The starting design is an 84-residue minibinder that lays an extended N-terminal loop and a helix against endoribonuclease YbeY from Ruegeria sp.

Target: MILDVVIEDARWDAAALEKQAQEAVSATLAYLELEDEDWEVTVLGCDDARIADLNAEFREKPKPTNVLSWPAQELAAAQDGGQPTPPEVDFMGDAALGDIAISYDTCVKEANLAHKSREDHVRHLLVHGTLHLLGYDHIRDGDATIMETLEVGILGKLGIPDPYIIEDGP

Starting design: GFRVYDGDPPETRRRPTEEERAERVARSKTPAFIKKDFRFRLNLLYAALQLRLARAIASGASEARIRRIRRRLAITRFLLRLLA

Backbone model:
């Protein structure tokens, strides 16, 4: 696996983000048994202003979000709950999976609101983004069940608590 | 260029309609979307390769590895000029 981290917002600690991205992407690829190639992922550490512009440009939603993912390949299954197509090396020999942008401001806010460590939240979001690069989605019910199940399993390997546990009552 | 995803937190997730999904898929296949997707991805790749080159030089990587990175940088820069 080849990971590149590009920092646009200096509030991101480059060494910390690289470590967290390395852990998240590697755990995802290992869990899905995709360690047969040096798959390439690029992470852009940015801010809310930058990610809002990207969200407006690519998704017509002019507001910040936590992560955006650009898959290099169209891997998603046609049928709800279907298995994505495995990634392939391109005609130039490049093994790119795609790119992930992550916003500092939104990550900090979400981690604080959820009472999570920033490290755990960043690793969760990067697992989530990596699964999107591999064609997993959470729009259709069957797809969402598969993706959330994978996230819980991968986060478990990382020692991160299940983010989808709903607390009972008050 | 393919469909761009966000991370939507679990507690605020809204599921788009089948029509909204179909519209996003169709838009992602337009020439304009493909071009701006390529431009964004190539700019990011160029920045990433510059960092990779600097690390390879600093760590004393082989001349063959450094030449490969430089070749990718040159190709990426050329493609960016074509998309300008």
């Amino acid at each position: 696996m080849i990971l590149d981290v590009v920092i646009e917002d200096a509030r991101w600690d480059a060494a910390a983000l690289e470590k967290q991205a390395q852990e998240a992407v590697s755990a995802t690829l290992a869990y899905l048994e995709l360690e047969d190639e040096d798959w390439e992922v690029t992470v852009l550490g940015c801010d809310d202003a930058r990610i809002a512009d990207l969200n407006a440009e690519f998704r017509e939603k002019p507001k910040p979000t936590n992560v955006l993912s650009w898959p290099a390949q169209e891997l998603a299954a046609a049928q709800d709950g279907g298995q994505p197509t495995p990634p392939e090396v391109d005609f130039m020999g490049d093994a790119a999976l795609g790119d992930i942008a992550i916003s500092y401001d939104t990550c900090v806010k979400e981690a604080n609101l959820a009472h999570k460590s920033r490290e755990d939240h960043v690793r969760h979001l990067l697992v989530h983004g990596t699964l999107h690069l591999l064609g997993y989605d959470h729009i259709r019910d069957g797809d969402a069940t598969i993706m959330e199940t994978l996230e819980v399993g991968i986060l478990g390997k990382l020692g991160i608590p299940d983010p989808y546990i709903i607390e009972d009552g008050p | 260029g393919f469909r761009v995803y966000d991370g939507d937190p679990p507690e605020t997730r809204r599921r788009p309609t089948e029509e909204e999904r179909a519209e996003r898929v169709a838009r992602s296949k337009t020439p304009a979307f493909i071009k701006k997707d390529f431009r964004f991805r190539l700019n990011l790749l160029y920045a990433a390769l510059q960092l990779r080159l600097a690390r390879a030089i600093a760590s004393g990587a082989s001349e063959a590895r450094i030449r490969r990175i430089r070749r990718r940088l040159a190709i990426t820069r050329f493609l960016l000029r074509l998309l300008a």

The loop pairs its backbone with target Val67 and Ser69. Helix 2 covers a nonpolar surface running from target Phe58 and Trp70 to Val6, while helices 1 and 3 add salt bridges. Every structure and effect described here comes from prediction, not measurement. Residues belong to the binder unless marked as the target's.

## Design 1: R13K, A48N

Problem: What do R13K in the loop and A48N in helix 2 do?

Solution: Predicted affinity is far lower, and the binder cannot be placed reliably. In the starting design, Arg13 has no stable partner, while Ala48 rests against target Asp4. A larger, polar asparagine may fit poorly there, though the two effects cannot be separated.

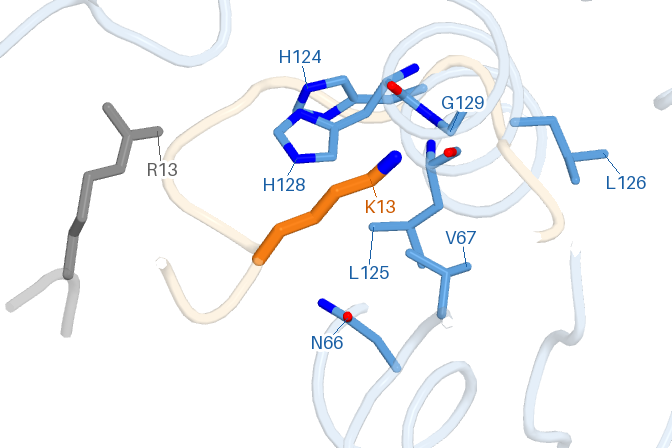
R13K overlaid on the earlier pose, with the old side chain gray, the new one orange, and target residues including Asn66 and His128 blue. Only one of the repeated predictions is pictured each time, with dashes for its possible hydrogen bonds; only those that persist from model to model count as bonds in the text.

## Design 2: R3V, R15I

Problem: How do two nonpolar loop replacements, R3V and R15I, fare?

Solution: The calculation favors the pair, which becomes the current lead. Salt bridges to target Asp137 and Asp141 give way to light contacts: Val3 with target Ser69 and Pro71, Ile15 with target Ile139. Lys29 gains a salt bridge to target Glu74. These contacts do not clearly explain the gain.

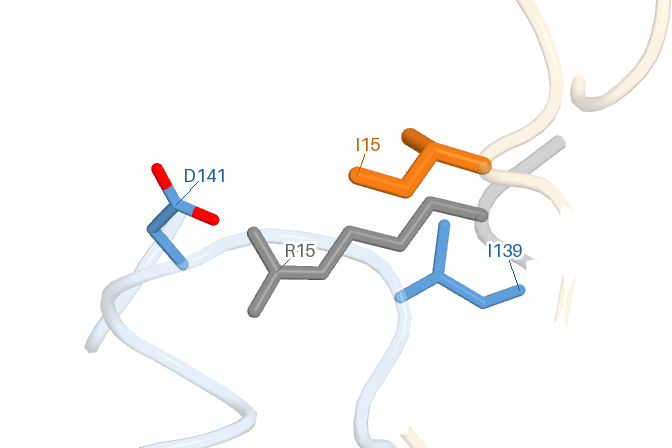
R15I with target Ile139 and Asp141.

## Design 3: Y5F

Problem: Does removing a loop hydroxyl with Y5F matter?

Solution: It is predicted to diminish binding. Tyr5 makes a backbone hydrogen bond with target Ser69 and lies against target Pro71, His132 and Asp137. Phe5 loses that bond and only grazes the surface, so the hydroxyl may help seat the loop in this setting.

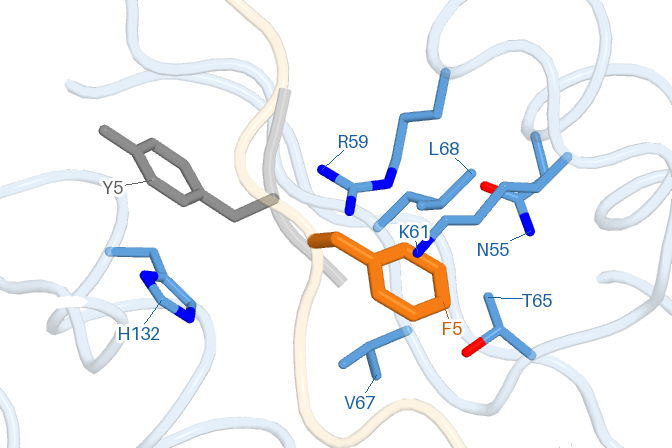
Y5F with target Arg59, Val67, Leu68 and His132.

## Design 4: R27E

Problem: What follows from reversing a charge in helix 1 with R27E?

Solution: Predicted affinity is lower. Arg27 forms a salt bridge with target Glu60. Glutamate puts two negative charges side by side, probably turning attraction into repulsion.

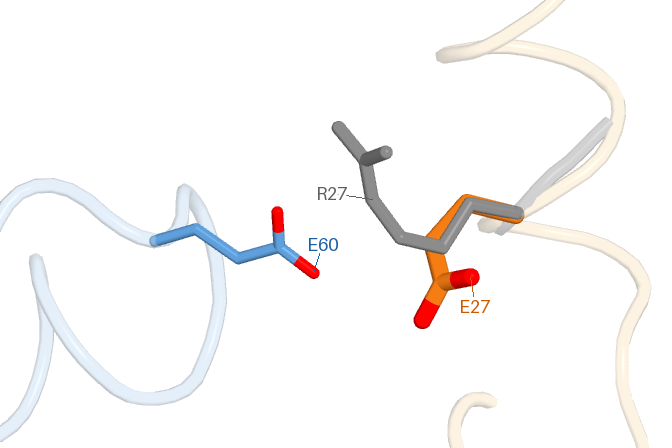
R27E with target Glu60.

## Design 5: F33T, R52P

Problem: How does helix 2 take F33T and R52P?

Solution: The pair is strongly disfavored by the calculation, and no dependable bound structure emerges. It removes the ring resting on target Phe58 and the charge paired with target Asp4 and Glu40. Proline, lacking a backbone NH, may also disrupt the helix.

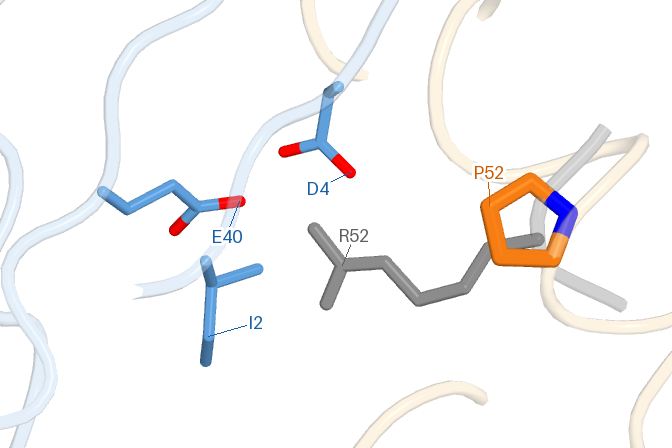
R52P with target Ile2, Asp4 and Glu40.

## Design 6: D8P, I15R, K36R

Problem: What happens with D8P and I15R in the loop and K36R in helix 2?

Solution: Predicted affinity is about the same, and the set is not kept. Asp8 only skims the target, whereas Pro8 nestles against target Leu125 and His128 and hydrogen-bonds through its backbone to target Asn66. Arg15 regains its bridge to target Asp141, but Arg36 lacks Lys36's hydrogen bond to the backbone of target Glu57. Gains and losses may cancel.

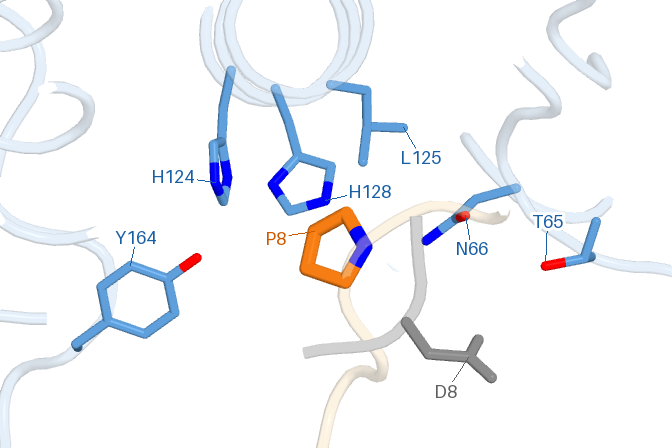
D8P with target Asn66, Leu125 and His128.

## Design 7: F2Y, I15R, K29D

Problem: What is the effect of F2Y and I15R in the loop with K29D in helix 1?

Solution: Together they are predicted to be harmful. Tyr2 loses most of Phe2's contact with target Ala72 to Glu74, and Arg15 finds no lasting partner. Asp29 gives up the salt bridge to target Glu74, so a looser hold on that target loop may be responsible.

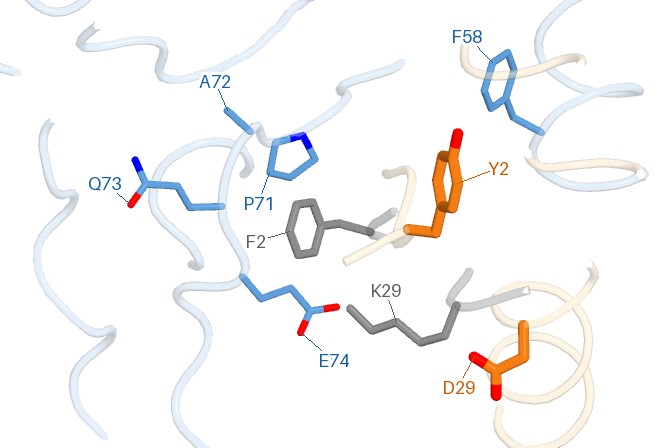
F2Y and K29D with target Phe58, Ala72, Gln73 and Glu74.

## Design 8: G7S, R13G, I34V

Problem: How do G7S and R13G in the loop combine with I34V in helix 2?

Solution: The calculation disfavors them. Gly7 pairs with the backbone of target Val67; Ser7 loses this bond while contacting target Asn66 and His128. Arg13 has little contact to lose and Ile34 has no steady contact, which suggests, without proving, that position 7 matters most.

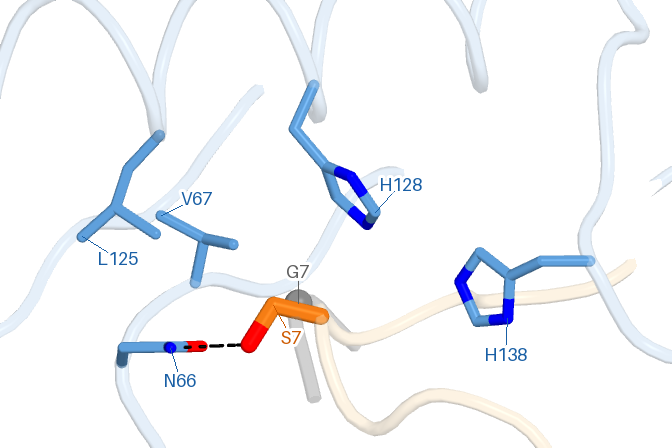
G7S with target Asn66, Val67 and His128.

## Design 9: R72Y

Problem: What does R72Y do in helix 3?

Solution: It is predicted to diminish binding sharply. Arg72 forms a salt bridge with target Glu40, while neutral Tyr72 makes no consistent contact. Since nothing else is replaced, a long, positive side chain appears important beside this acidic patch.

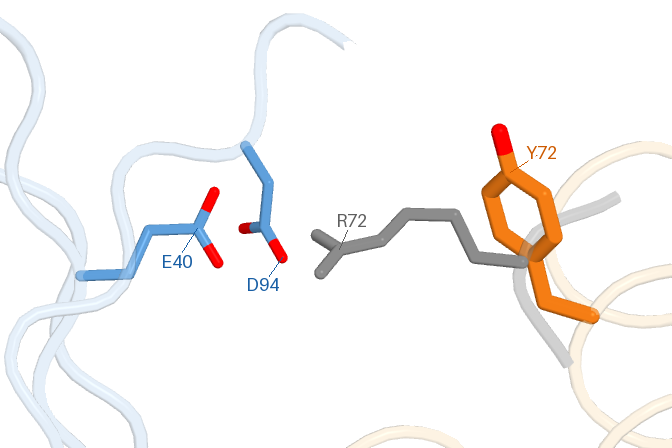
R72Y with target Glu40 and Asp94.

## Design 10: K29R

Problem: Does exchanging positive side chains with K29R in helix 1 make a difference?

Solution: It is predicted to be harmless, but is not adopted. Both residues pair with target Glu74, suggesting that either can supply the charge.

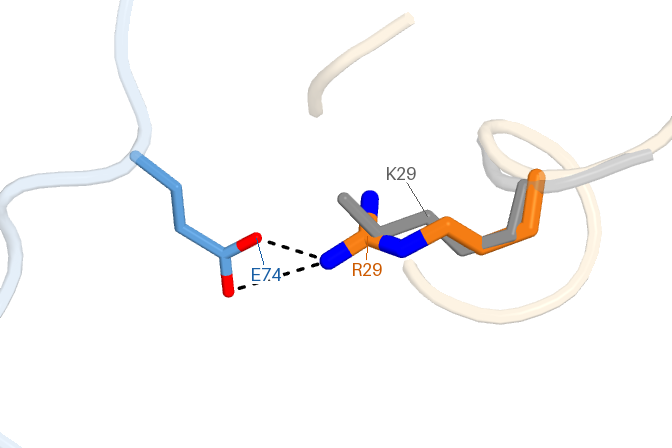
K29R with target Glu74.

## Design 11: D37Y

Problem: What happens when D37Y puts a ring in helix 2?

Solution: It is predicted to boost binding and joins the current lead. Asp37 hardly reaches target Phe58 and Trp70. Tyr37 packs against both and hydrogen-bonds to the backbone of target Pro71. A ring with a polar tip probably suits this aromatic patch better than a carboxylate, which is costly to bury.

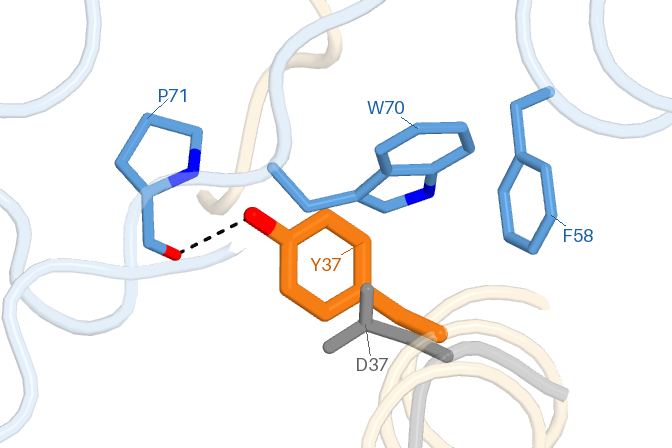
D37Y with target Phe58, Trp70 and Pro71.

## Design 12: F2Y, L51Q, R52E

Problem: How does F2Y in the loop fare with L51Q and R52E in helix 2?

Solution: Predicted affinity is lower. Tyr2 still meets target Gln73 and Glu74, and Gln51 still meets target Val6. The likeliest cause is Glu52, which gives up salt bridges to target Asp4 and Glu40 and brings negative charge close to the former.

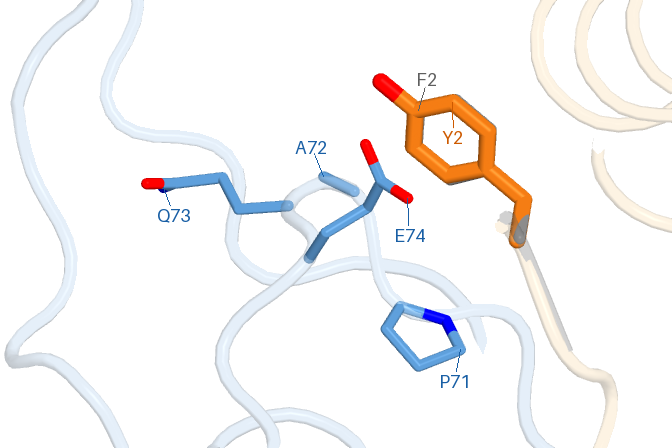
F2Y with target Pro71 through Glu74.

## Design 13: D8P, I15R, R24Q

Problem: What do D8P and I15R in the loop do alongside R24Q in helix 1?

Solution: The set is predicted to be helpful and becomes the current lead. Where Asp8 brushes target Asn66, Pro8 bonds to it through the backbone and fits against target His124, Leu125 and His128. Arg15 trades isoleucine's faint contacts for packing on target His138 and a salt bridge to target Glu148. Gln24 removes a positive charge near target Arg59. That may explain the contrast with design 6, but positions 36 and 37 differ too.

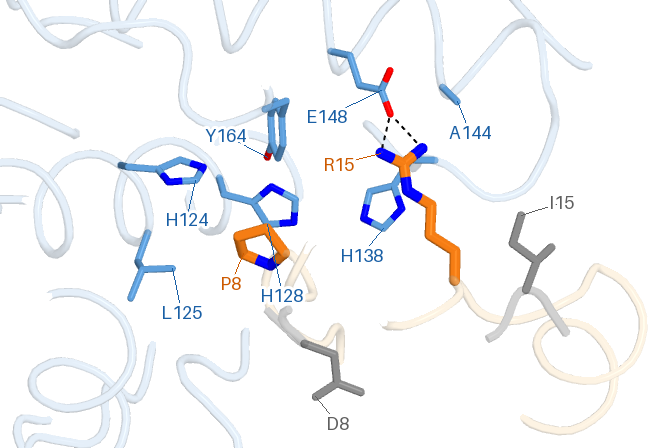
D8P and I15R with target Leu125, His128, His138 and Glu148, the old binder overlaid on the new pose.

## Design 14: R15Y

Problem: How does the loop respond to R15Y?

Solution: Predicted affinity is essentially unchanged, and Arg15 stays. Tyrosine keeps the contact with target His138 but loses the bridge to target Glu148, which therefore seems dispensable.

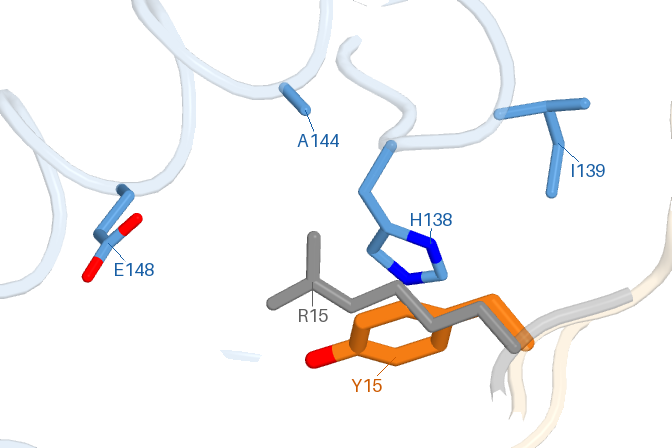
R15Y with target His138 and Glu148.

## Design 15: G7V, A48Y

Problem: What comes of enlarging two small residues, with G7V in the loop and A48Y in helix 2?

Solution: Predicted affinity is much lower. Val7 touches target Val67, Leu125 and His128 but loses glycine's backbone pairing, and Phe2 loses its packing. Tyr48 keeps alanine's contact with target Asp4 and adds a hydrogen bond. Bulk at either site may unsettle the fit despite the new contacts.

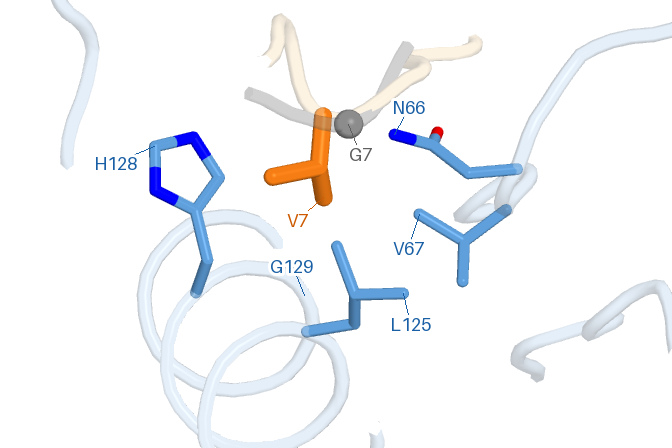
G7V with target Val67, Leu125 and His128.

## Design 16: L44I

Problem: Does moving a side-chain branch with L44I in helix 2 matter?

Solution: The calculation is indifferent, so leucine stays. Ile44 retains contact with target Thr42, Leu44 and Asp99, though not Val6. This spot seems to tolerate a different nonpolar shape.

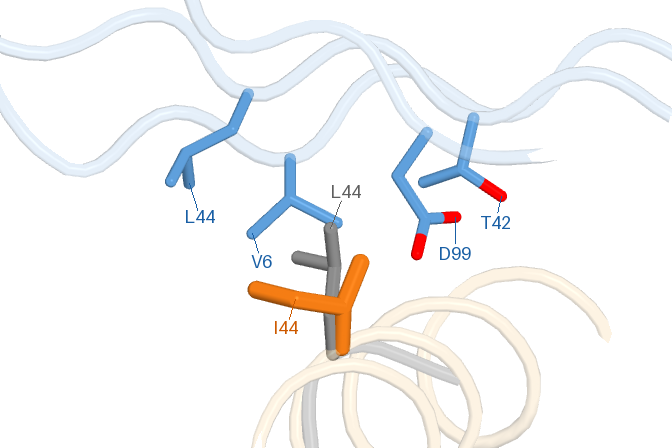
L44I with target Val6, Thr42, Leu44 and Asp99.

## Design 17: Y5F, D6L, G7L

Problem: What if Y5F, D6L and G7L make the loop more nonpolar?

Solution: This is predicted to be harmful, and the binder shifts. Phe5 keeps tyrosine's contacts, but Leu6 loses Asp6's salt bridge to target Arg59 and hydrogen bonds to target Thr65 and His132. Leu7 loses the backbone bond to target Val67. These polar links probably hold the loop in register.

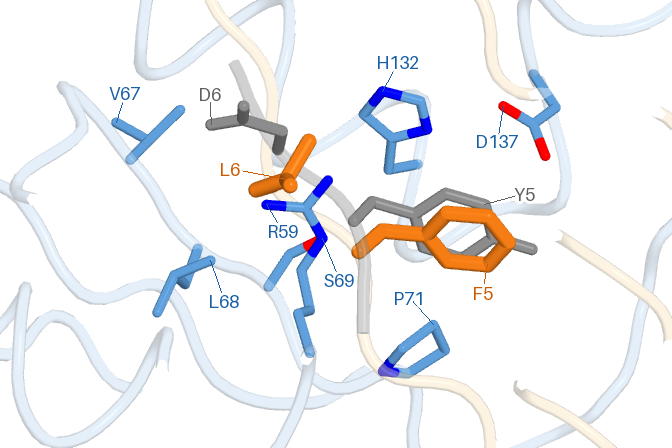
D6L and Y5F with target Arg59, Ser69 and His132.

## Design 18: F2P, Y5F, F40W

Problem: What results from F2P and Y5F in the loop with F40W in helix 2?

Solution: The set is predicted to be neutral and is not kept. Pro2 loses most of Phe2's contact with target Gln73 and Glu74, while Trp40 keeps Phe40's partners and adds target Leu44 and Arg50, perhaps compensating. Phe5 preserves Tyr5's contacts, so the cost of losing the hydroxyl seems to depend on context.

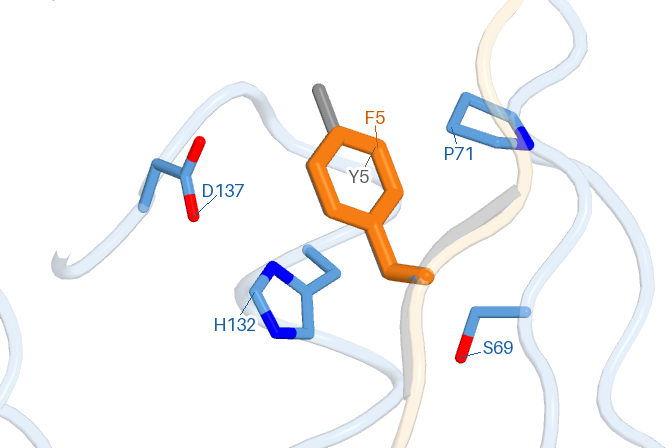
Y5F with target Ser69, Pro71, His132 and Asp137.

## What the predictions favor

Design 13 is the best overall, with predicted affinity far higher than the start. It carries R3V, D8P, R24Q and D37Y, with position 15 back to arginine.

Final design: GFVVYDGPPPETRRRPTEEERAEQVARSKTPAFIKKYFRFRLNLLYAALQLRLARAIASGASEARIRRIRRRLAITRFLLRLLA

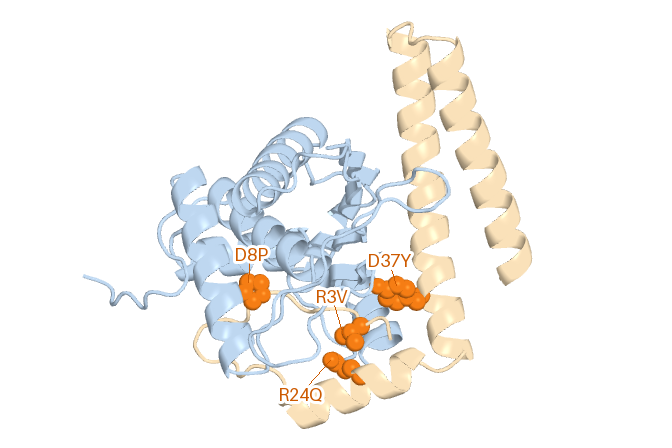
The final complex, with the target pale blue, the binder pale orange and side chains that differ from the start as orange spheres.

In the loop, the predictions favor backbone pairing with target Val67 and Ser69, with tyrosine at 5, aspartate at 6 facing target Arg59, and glycine at 7. Val4 and Pro8 supply nonpolar packing, although Pro8, like Val3 and Gln24, is favored only in combination. Position 15 accepts varied side chains.

In helix 2, they favor aromatic residues at 33, 37 and 40 around target Phe58 and Trp70, with the clearest evidence for Tyr37. Leucine or isoleucine serves at 44, and position 48 is probably best kept small. Arginines at 27, 52 and 72 complement target Glu60, Asp4, Glu40 and Asp94.

The predictions argue against acidic residues facing those target acids, losing Arg72, proline within helix 2, and added bulk that costs the loop its backbone hydrogen bonds.